The target is a DUF305 domain-containing protein from Sphingomonas lenta. Its binding site in this run was a mostly helical surface near the C-terminus, and the binder was a nanobody. All structures and outcomes here were computed, and none was tested experimentally.

Target sequence: MTRQQLVRARSVHPHRRLQMFGMSDQFSSVEKKMHHEMMEAKGDTTAETWIKKMIAHHQGAIDMSRVLLDNSDHGPTRAMAQKTIDEQQKDINELADMLVQHQAELRS

Starting nanobody: EVQLVESGGGLVQAGGSLRLFCAASGFDLSDNTVAWLRQAPGKRREWVALIRTDGSIKYADSVKDRFTISRDNAKNTVSLQMNSLKPEDTAIYFCARIDSNLNILWGQGTQVTVSS

Predicted complex (target, then binder):
């Protein structure tokens, strides 16, 4: 690689290029984990299964939002990602509460 | 062997207090949401209090301001302080923990009887 080829490769902001080439890989791990957890989420009833799948789905949204917060300085998107984390965690807590109550009723 | 064991149940007069304990063996309770539930005669088992891993707490409306759930990680226990007890609080009380895989482990229960 000549000095001129190295200069041309650096004419694009290296930080932006590395982020662009690695961005699908940065979300890919979280997406695969979410898909696996949703597929494996099963309960004894349709309601329990739905609750477990929705918890896995919401956790994936949280995990994707954390990837954004760790890898971007874009203010508006960072604000939305943080809001997503907070709202999804609240919903996960409510879904988990519903799971406990539903299983308690089945054991009654 | 992984288990939860409840204790502290008994007979108490209305207006009195009891403290229930949920002790875990074979795992750390601190990494789990813990719930207290109760089953009154002829009724479904229903949750009454829970404490999450982040320390947030939720109570059923029927016990709010009378019951207090707390966690003691050093003793690997969760307790339920029950004040101003009423006859309608008479039930078998169960603790349960929810792990990160959403598997629920139940204790065997402890009887609470509140006499008028």
């Amino acid at each position: 690689m000549t000095r001129q080829q190295l200069v041309r490769a650096r004419s694009v902001h290296p930080h932006r290029r590395l982020q662009m080439f690695g961005m699908s890989d940065q979300f890919s791990s979280v997406e695969k984990k979410m898909h696996h957890e949703m597929m494996e989420a099963k309960g004894d009833t349709t309601a329990e299964t739905w609750i477990k799948k929705m918890i896995a789905h919401h956790q994936g949204a949280i995990d994707m939002s954390r990837v954004l917060l760790d890898n971007s300085d874009h203010g508006p998107t960072r604000a939305m990602a943080q809001k997503t984390i907070d709202e999804q965690q609240k919903d996960i807590n409510e879904l988990a509460d519903m799971l406990v109550q539903h299983q308690a009723e089945l054991r009654s | 062997e992984v288990q939860l064991v409840e204790s502290g149940g008994g007979l108490v007069q209305a207006g009195g207090s009891l403290r229930l304990f949920c002790a875990a063996s074979g795992f750390d309770l601190s990494d789990n949401t813990v719930a207290w539930l109760r089953q009154a005669p002829g009724k479904r088992r229903e949750w009454v209090a829970l404490i999450r891993t982040d320390g947030s707490i939720k109570y059923a409306d029927s016990v709010k301001d009378r019951f207090t759930i707390s966690r003691d990680n050093a003793k690997n226990t969760v307790s339920l302080q029950m004040n101003s007890l009423k006859p309608e609080d008479t039930a078998i009380y169960f603790c349960a923990r929810i792990d990160s895989n959403l598997n629920i482990l139940w204790g065997q229960g402890t009887q609470v009887t509140v006499s008028s």

Numbering runs sequentially along each chain, not by an antibody scheme, and edits always refer to the binder. At the start, CDR2 residues R52 and K58 formed salt bridges with target D97, and R52 also lay against target N93. In CDR3, I98 touched target V100, L102 rested on target K52 and I55, and I104 covered target L99, V100 and Q103. Framework residues, including R45, W47 and W106, lined the target from Q101 to S108.

For I98L+L102V+I104S, predicted binding was much weaker than for the starting design, which remained the incumbent. No reliable pose emerged. Valine shortened the side chain facing target K52 and I55, and serine removed most of the hydrocarbon over target L99 and V100, so lost nonpolar contact was a plausible cause.

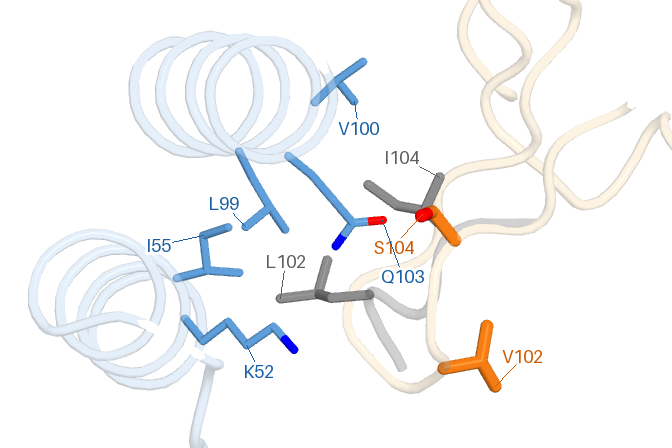
L102V and I104S, laid onto the earlier pose near target K52, I55, L99, V100 and Q103, with old side chains gray, new ones orange and target residues blue. The close-ups each come from a single predicted structure, whose polar contacts are dashed; the text counts only contacts that most of the models share.

A35G+R52S+I104V was a large predicted regression, again without a dependable pose. Every edit made a side chain smaller: A35 had grazed target V100, R52 had paired with target D97, and I104 had covered the patch around target L99.

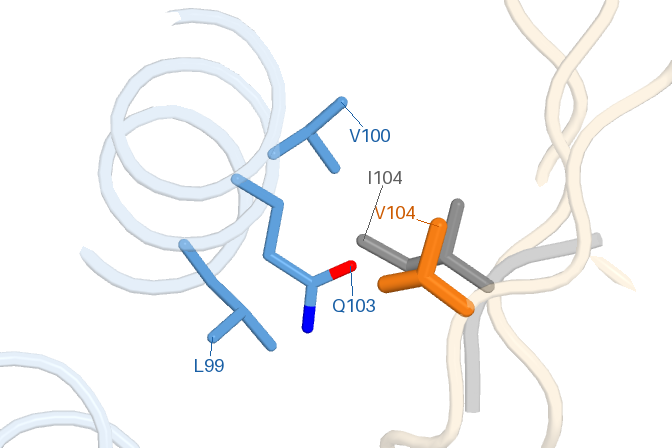
I104V beside target L99, V100 and Q103.

I98L+I104F gave a predicted affinity gain and became the incumbent. Binder L98 now touched target L99 instead of V100, while F104 kept the isoleucine's partners, target L99, V100 and Q103. A broad aromatic ring may have covered this largely nonpolar patch more fully. The framework also adjusted, with W47 gaining a hydrogen bond to target Q101 and R45 losing one. Neither edit could be credited alone.

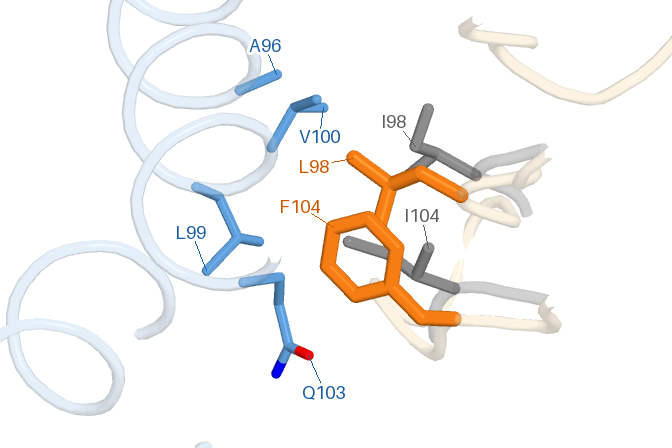
I104F and I98L beside target A96, L99, V100 and Q103.

With R52K+L98N+F104R, affinity was expected to fall sharply, and the complex could not be placed with confidence. Lysine kept the positive charge facing target D97, but asparagine and arginine brought polar groups to target L99. Burying such groups without partners is costly, which may explain the loss.

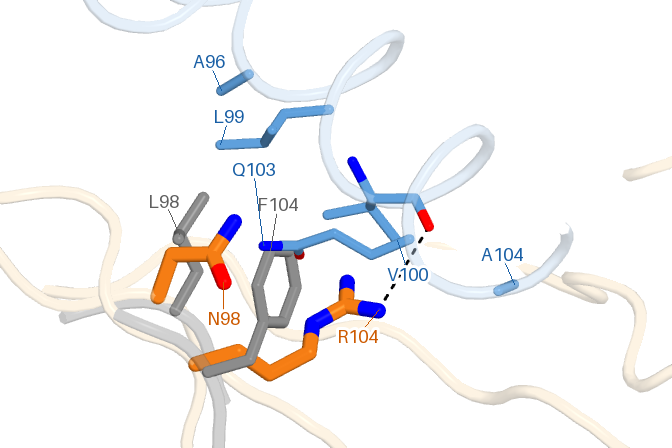
F104R and L98N beside target A96, L99, V100, Q103 and A104.

R52E+L102F+F104Y came next, and modelled binding dropped steeply, leaving no trustworthy pose. Glutamate replaced a salt bridge to target D97 with likely repulsion. The other edits added a ring near target K52 and I55 and a hydroxyl near target L99, with effects that could not be separated.

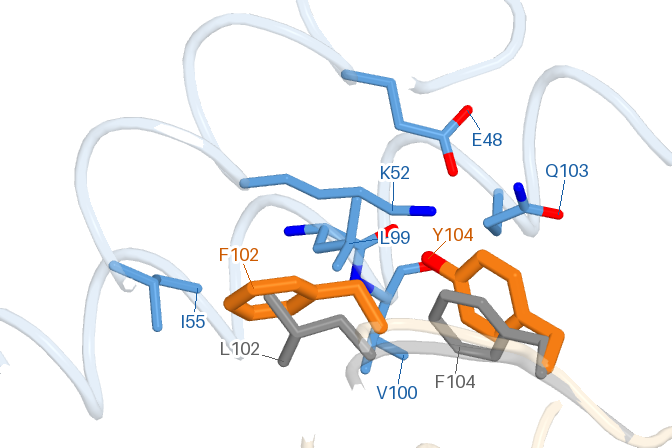
F104Y and L102F, laid onto the earlier pose near target K52, I55, L99, V100 and Q103.

Built into the incumbent, L50P+L102I+F104L loosened predicted binding. Binder I102 kept the leucine's contacts, including a backbone hydrogen bond to target K52, and position 50 still only brushed target D97. However, L104 no longer reached target L99, and W47 lost its hydrogen bond and packing with target Q101. The smaller side chain at 104 was one suspect; proline, which constrains the backbone, was another.

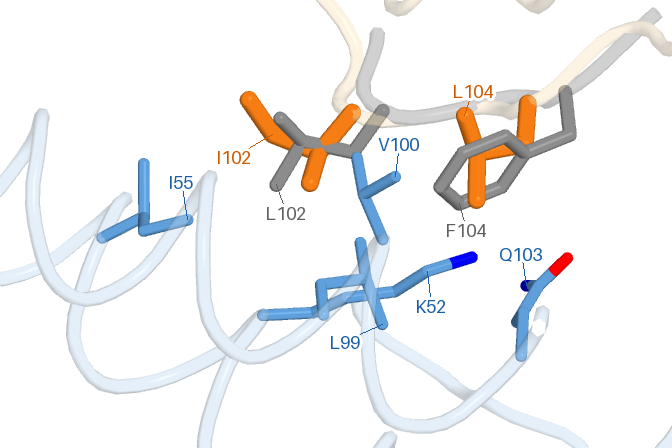
L102I and F104L beside target K52, I55, L99, V100 and Q103.

For L50I+D54I+F104A, predicted binding was lower. Binder I50 settled against target D97 and I54 reached target Q89, but A104 gave up target L99 and V100 and scarcely met Q103. The new CDR2 contacts apparently could not make up for uncovering that patch.

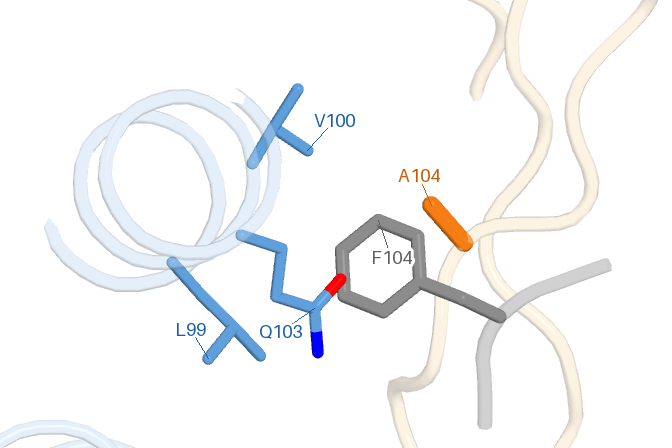
F104A beside target L99, V100 and Q103.

R52Q+L98F+L102F fell far behind the incumbent in the predictions and had no credible pose. Glutamine removed a charge opposite target D97, and rings replaced the leucines on target L99, K52 and I55. Crowding was possible, since a nonpolar side chain still has to fit.

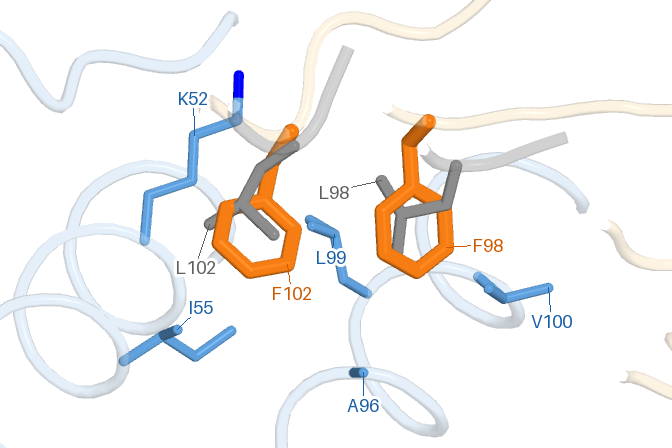
L102F and L98F beside target K52, I55, A96, L99 and V100.

R52S+F104Y brought a large predicted affinity loss. Binder S52 hydrogen-bonded to target D97 but gave up the salt bridge and the contact with target N93. Y104 hydrogen-bonded to the backbone of target L99 and still touched Q103, yet no longer packed against L99 or V100. The new hydrogen bonds seemed poor compensation for what was lost.

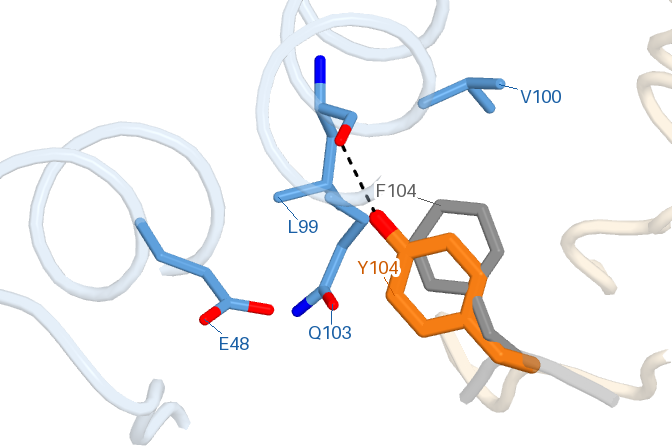
F104Y beside target E48, L99, V100 and Q103.

With S30E+T33I+R52Y, affinity was expected to increase, and this variant became the incumbent. Binder Y52 stayed against target N93 and hydrogen-bonded both to its backbone and to target D97. The salt bridge at 52 was therefore dispensable here, perhaps because tyrosine offers a flat packing surface as well as a donor for the carboxylate. In CDR1, I33 lightly touched target A96 and E30 made no lasting contact, though either might have contributed.

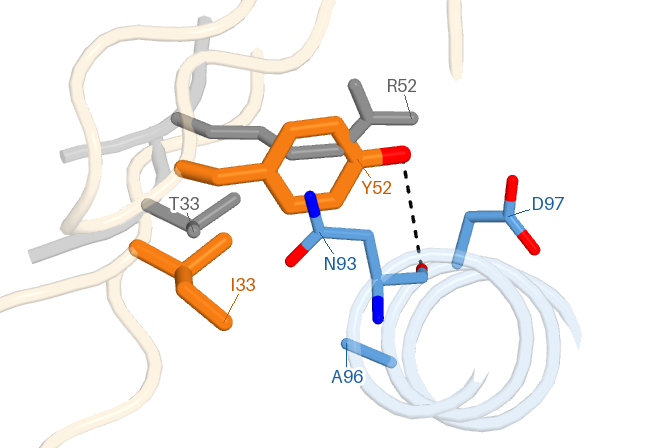
R52Y and T33I beside target N93, A96 and D97.

Under Y52F+L102V+F104Y, modelled binding dropped steeply. Binder F52 still lay against target N93 but, lacking the hydroxyl, lost the hydrogen bonds. V102 added contact with target L99 but lost the backbone bond to target K52, and binder R45 and W47 lost theirs to target Q101. Y104 kept its packing this time and bonded to the backbone of target L99 and V100, so the damage may have come from the bonds lost elsewhere.

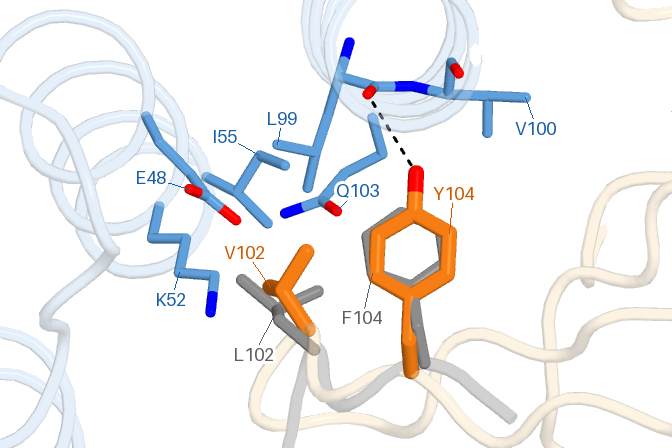
F104Y and L102V beside target K52, I55, L99, V100 and Q103.

Introducing L50I+Y52F+K58R weakened predicted binding. Binder I50 kept the leucine's contacts with target D97 and V100, and R58 kept the salt bridge while spreading across target N93, E94 and D97. The evident loss was again the hydrogen bonding at 52, which suggested, without isolating it, that the tyrosine hydroxyl mattered.

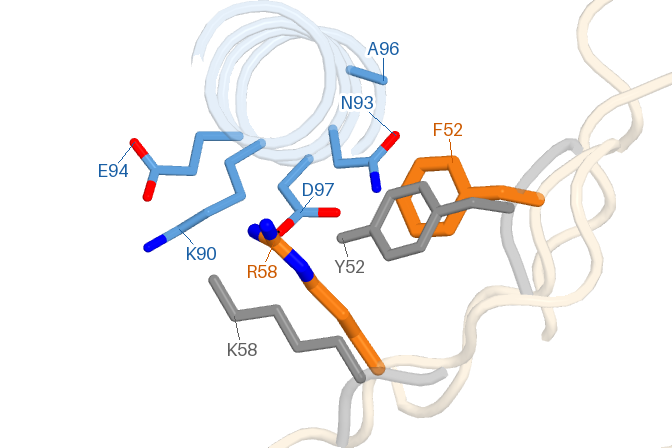
Y52F and K58R beside target N93, E94 and D97.

For L29I+K58H+N103R, predicted binding was higher, making this the new incumbent. Binder H58 exchanged lysine's salt bridge for a hydrogen bond to target D97, a role that suits its ring nitrogens. Positions 29 and 103 had no persistent target contact before or after, so the contacts did not explain the gain.

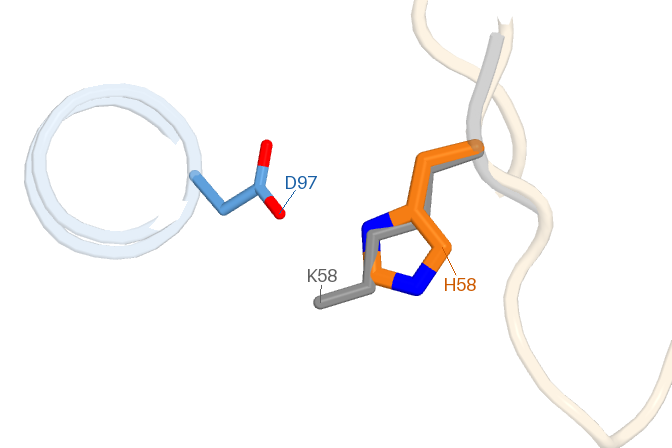
K58H beside target D97.

I33T+A35N+F104Y was a large computed regression with no settled pose. Each edit added a polar group facing nonpolar target residues: A96 for position 33, V100 for 35, and L99 and V100 for 104. The cost of shedding water from those groups may have been responsible.

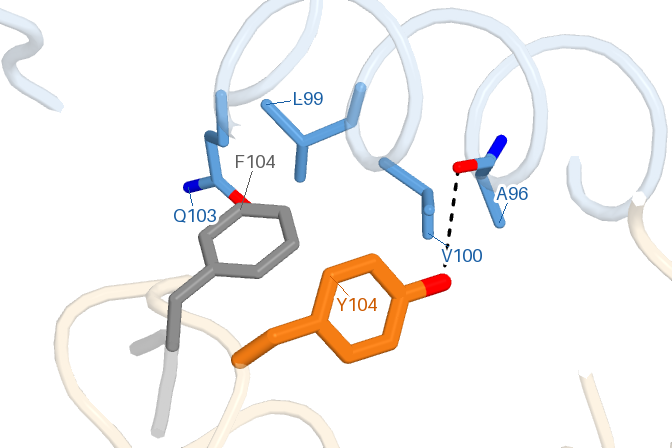
F104Y beside target A96, L99, V100 and Q103.

I33F+Y52K+L98F produced a large predicted affinity loss, and its pose was unresolved. Lysine could in principle pair with target D97, but it lacked the ring that had rested on target N93. The phenylalanines also added bulk near target A96 and L99, where room may have been limited.

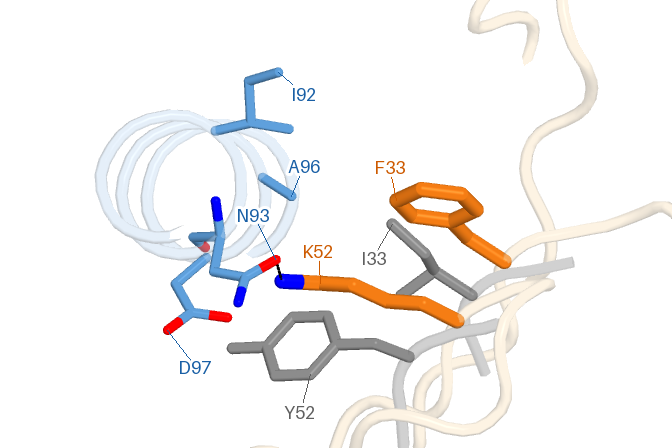
Y52K and I33F beside target I92, N93, A96 and D97.

With S56Q+H58Y+L102W, affinity was expected to decrease greatly, and no convincing pose was found. All the side chains grew: at 56 near target N93, at 58 where histidine had bonded to target D97, and at 102 against target K52 and I55. Tryptophan may have been too large for the leucine's place.

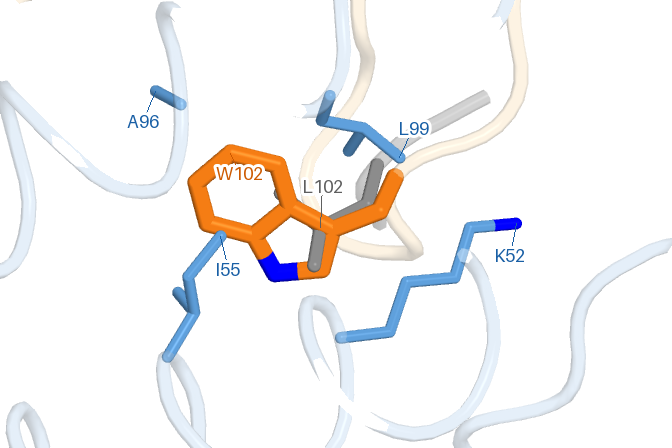
L102W beside target K52, I55, A96 and L99.

After Y52S+L102R, modelled binding dropped heavily, also without a reliable pose. Serine removed the ring from target N93, while arginine put a positive charge beside the target's own K52 and nonpolar I55. Either could have been damaging.

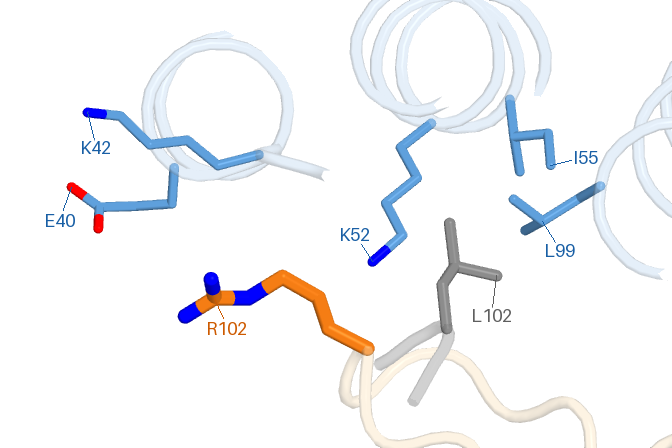
L102R, laid onto the earlier pose near target E40, K42, K52, I55 and L99.

The best design overall was the incumbent established by L29I+K58H+N103R, which also carried I98L+I104F and S30E+T33I+R52Y. It was predicted to bind far better than the start, with a confidently modelled interface.

Final nanobody: EVQLVESGGGLVQAGGSLRLFCAASGFDIEDNIVAWLRQAPGKRREWVALIYTDGSIHYADSVKDRFTISRDNAKNTVSLQMNSLKPEDTAIYFCARLDSNLRFLWGQGTQVTVSS

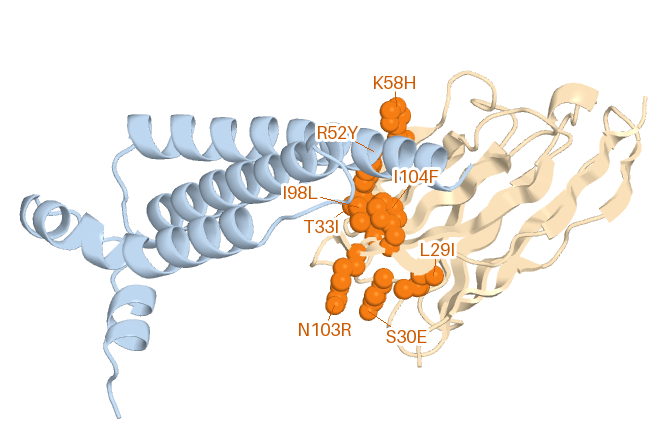
The whole final complex, with the target pale blue, the binder pale orange and side chains that differ from the start as orange spheres.

For this target, the predictions favor nonpolar CDR3 side chains of the right size: phenylalanine at binder 104 over target L99, V100 and Q103, leucine at 98 against target L99, and leucine at 102 against target K52 and I55. In CDR2 they favor hydrogen-bonding rings around target D97, with tyrosine at 52, which also packs on target N93, and histidine at 58. Binder L50 adds contact with target D97 and V100. Framework L37, R44, R45, W47 and W106, never edited, hold the rest of the helix and its tail, with R44 paired to target E105.

The predictions disfavor small or polar residues at 104, including tyrosine, a polar residue or phenylalanine at 98, and any of the tested replacements for L102. They also disfavor a short or acidic side chain at 52, or removing the hydroxyl from Y52. Because every variant combined edits, these are patterns across variants, and no single edit's effect was isolated.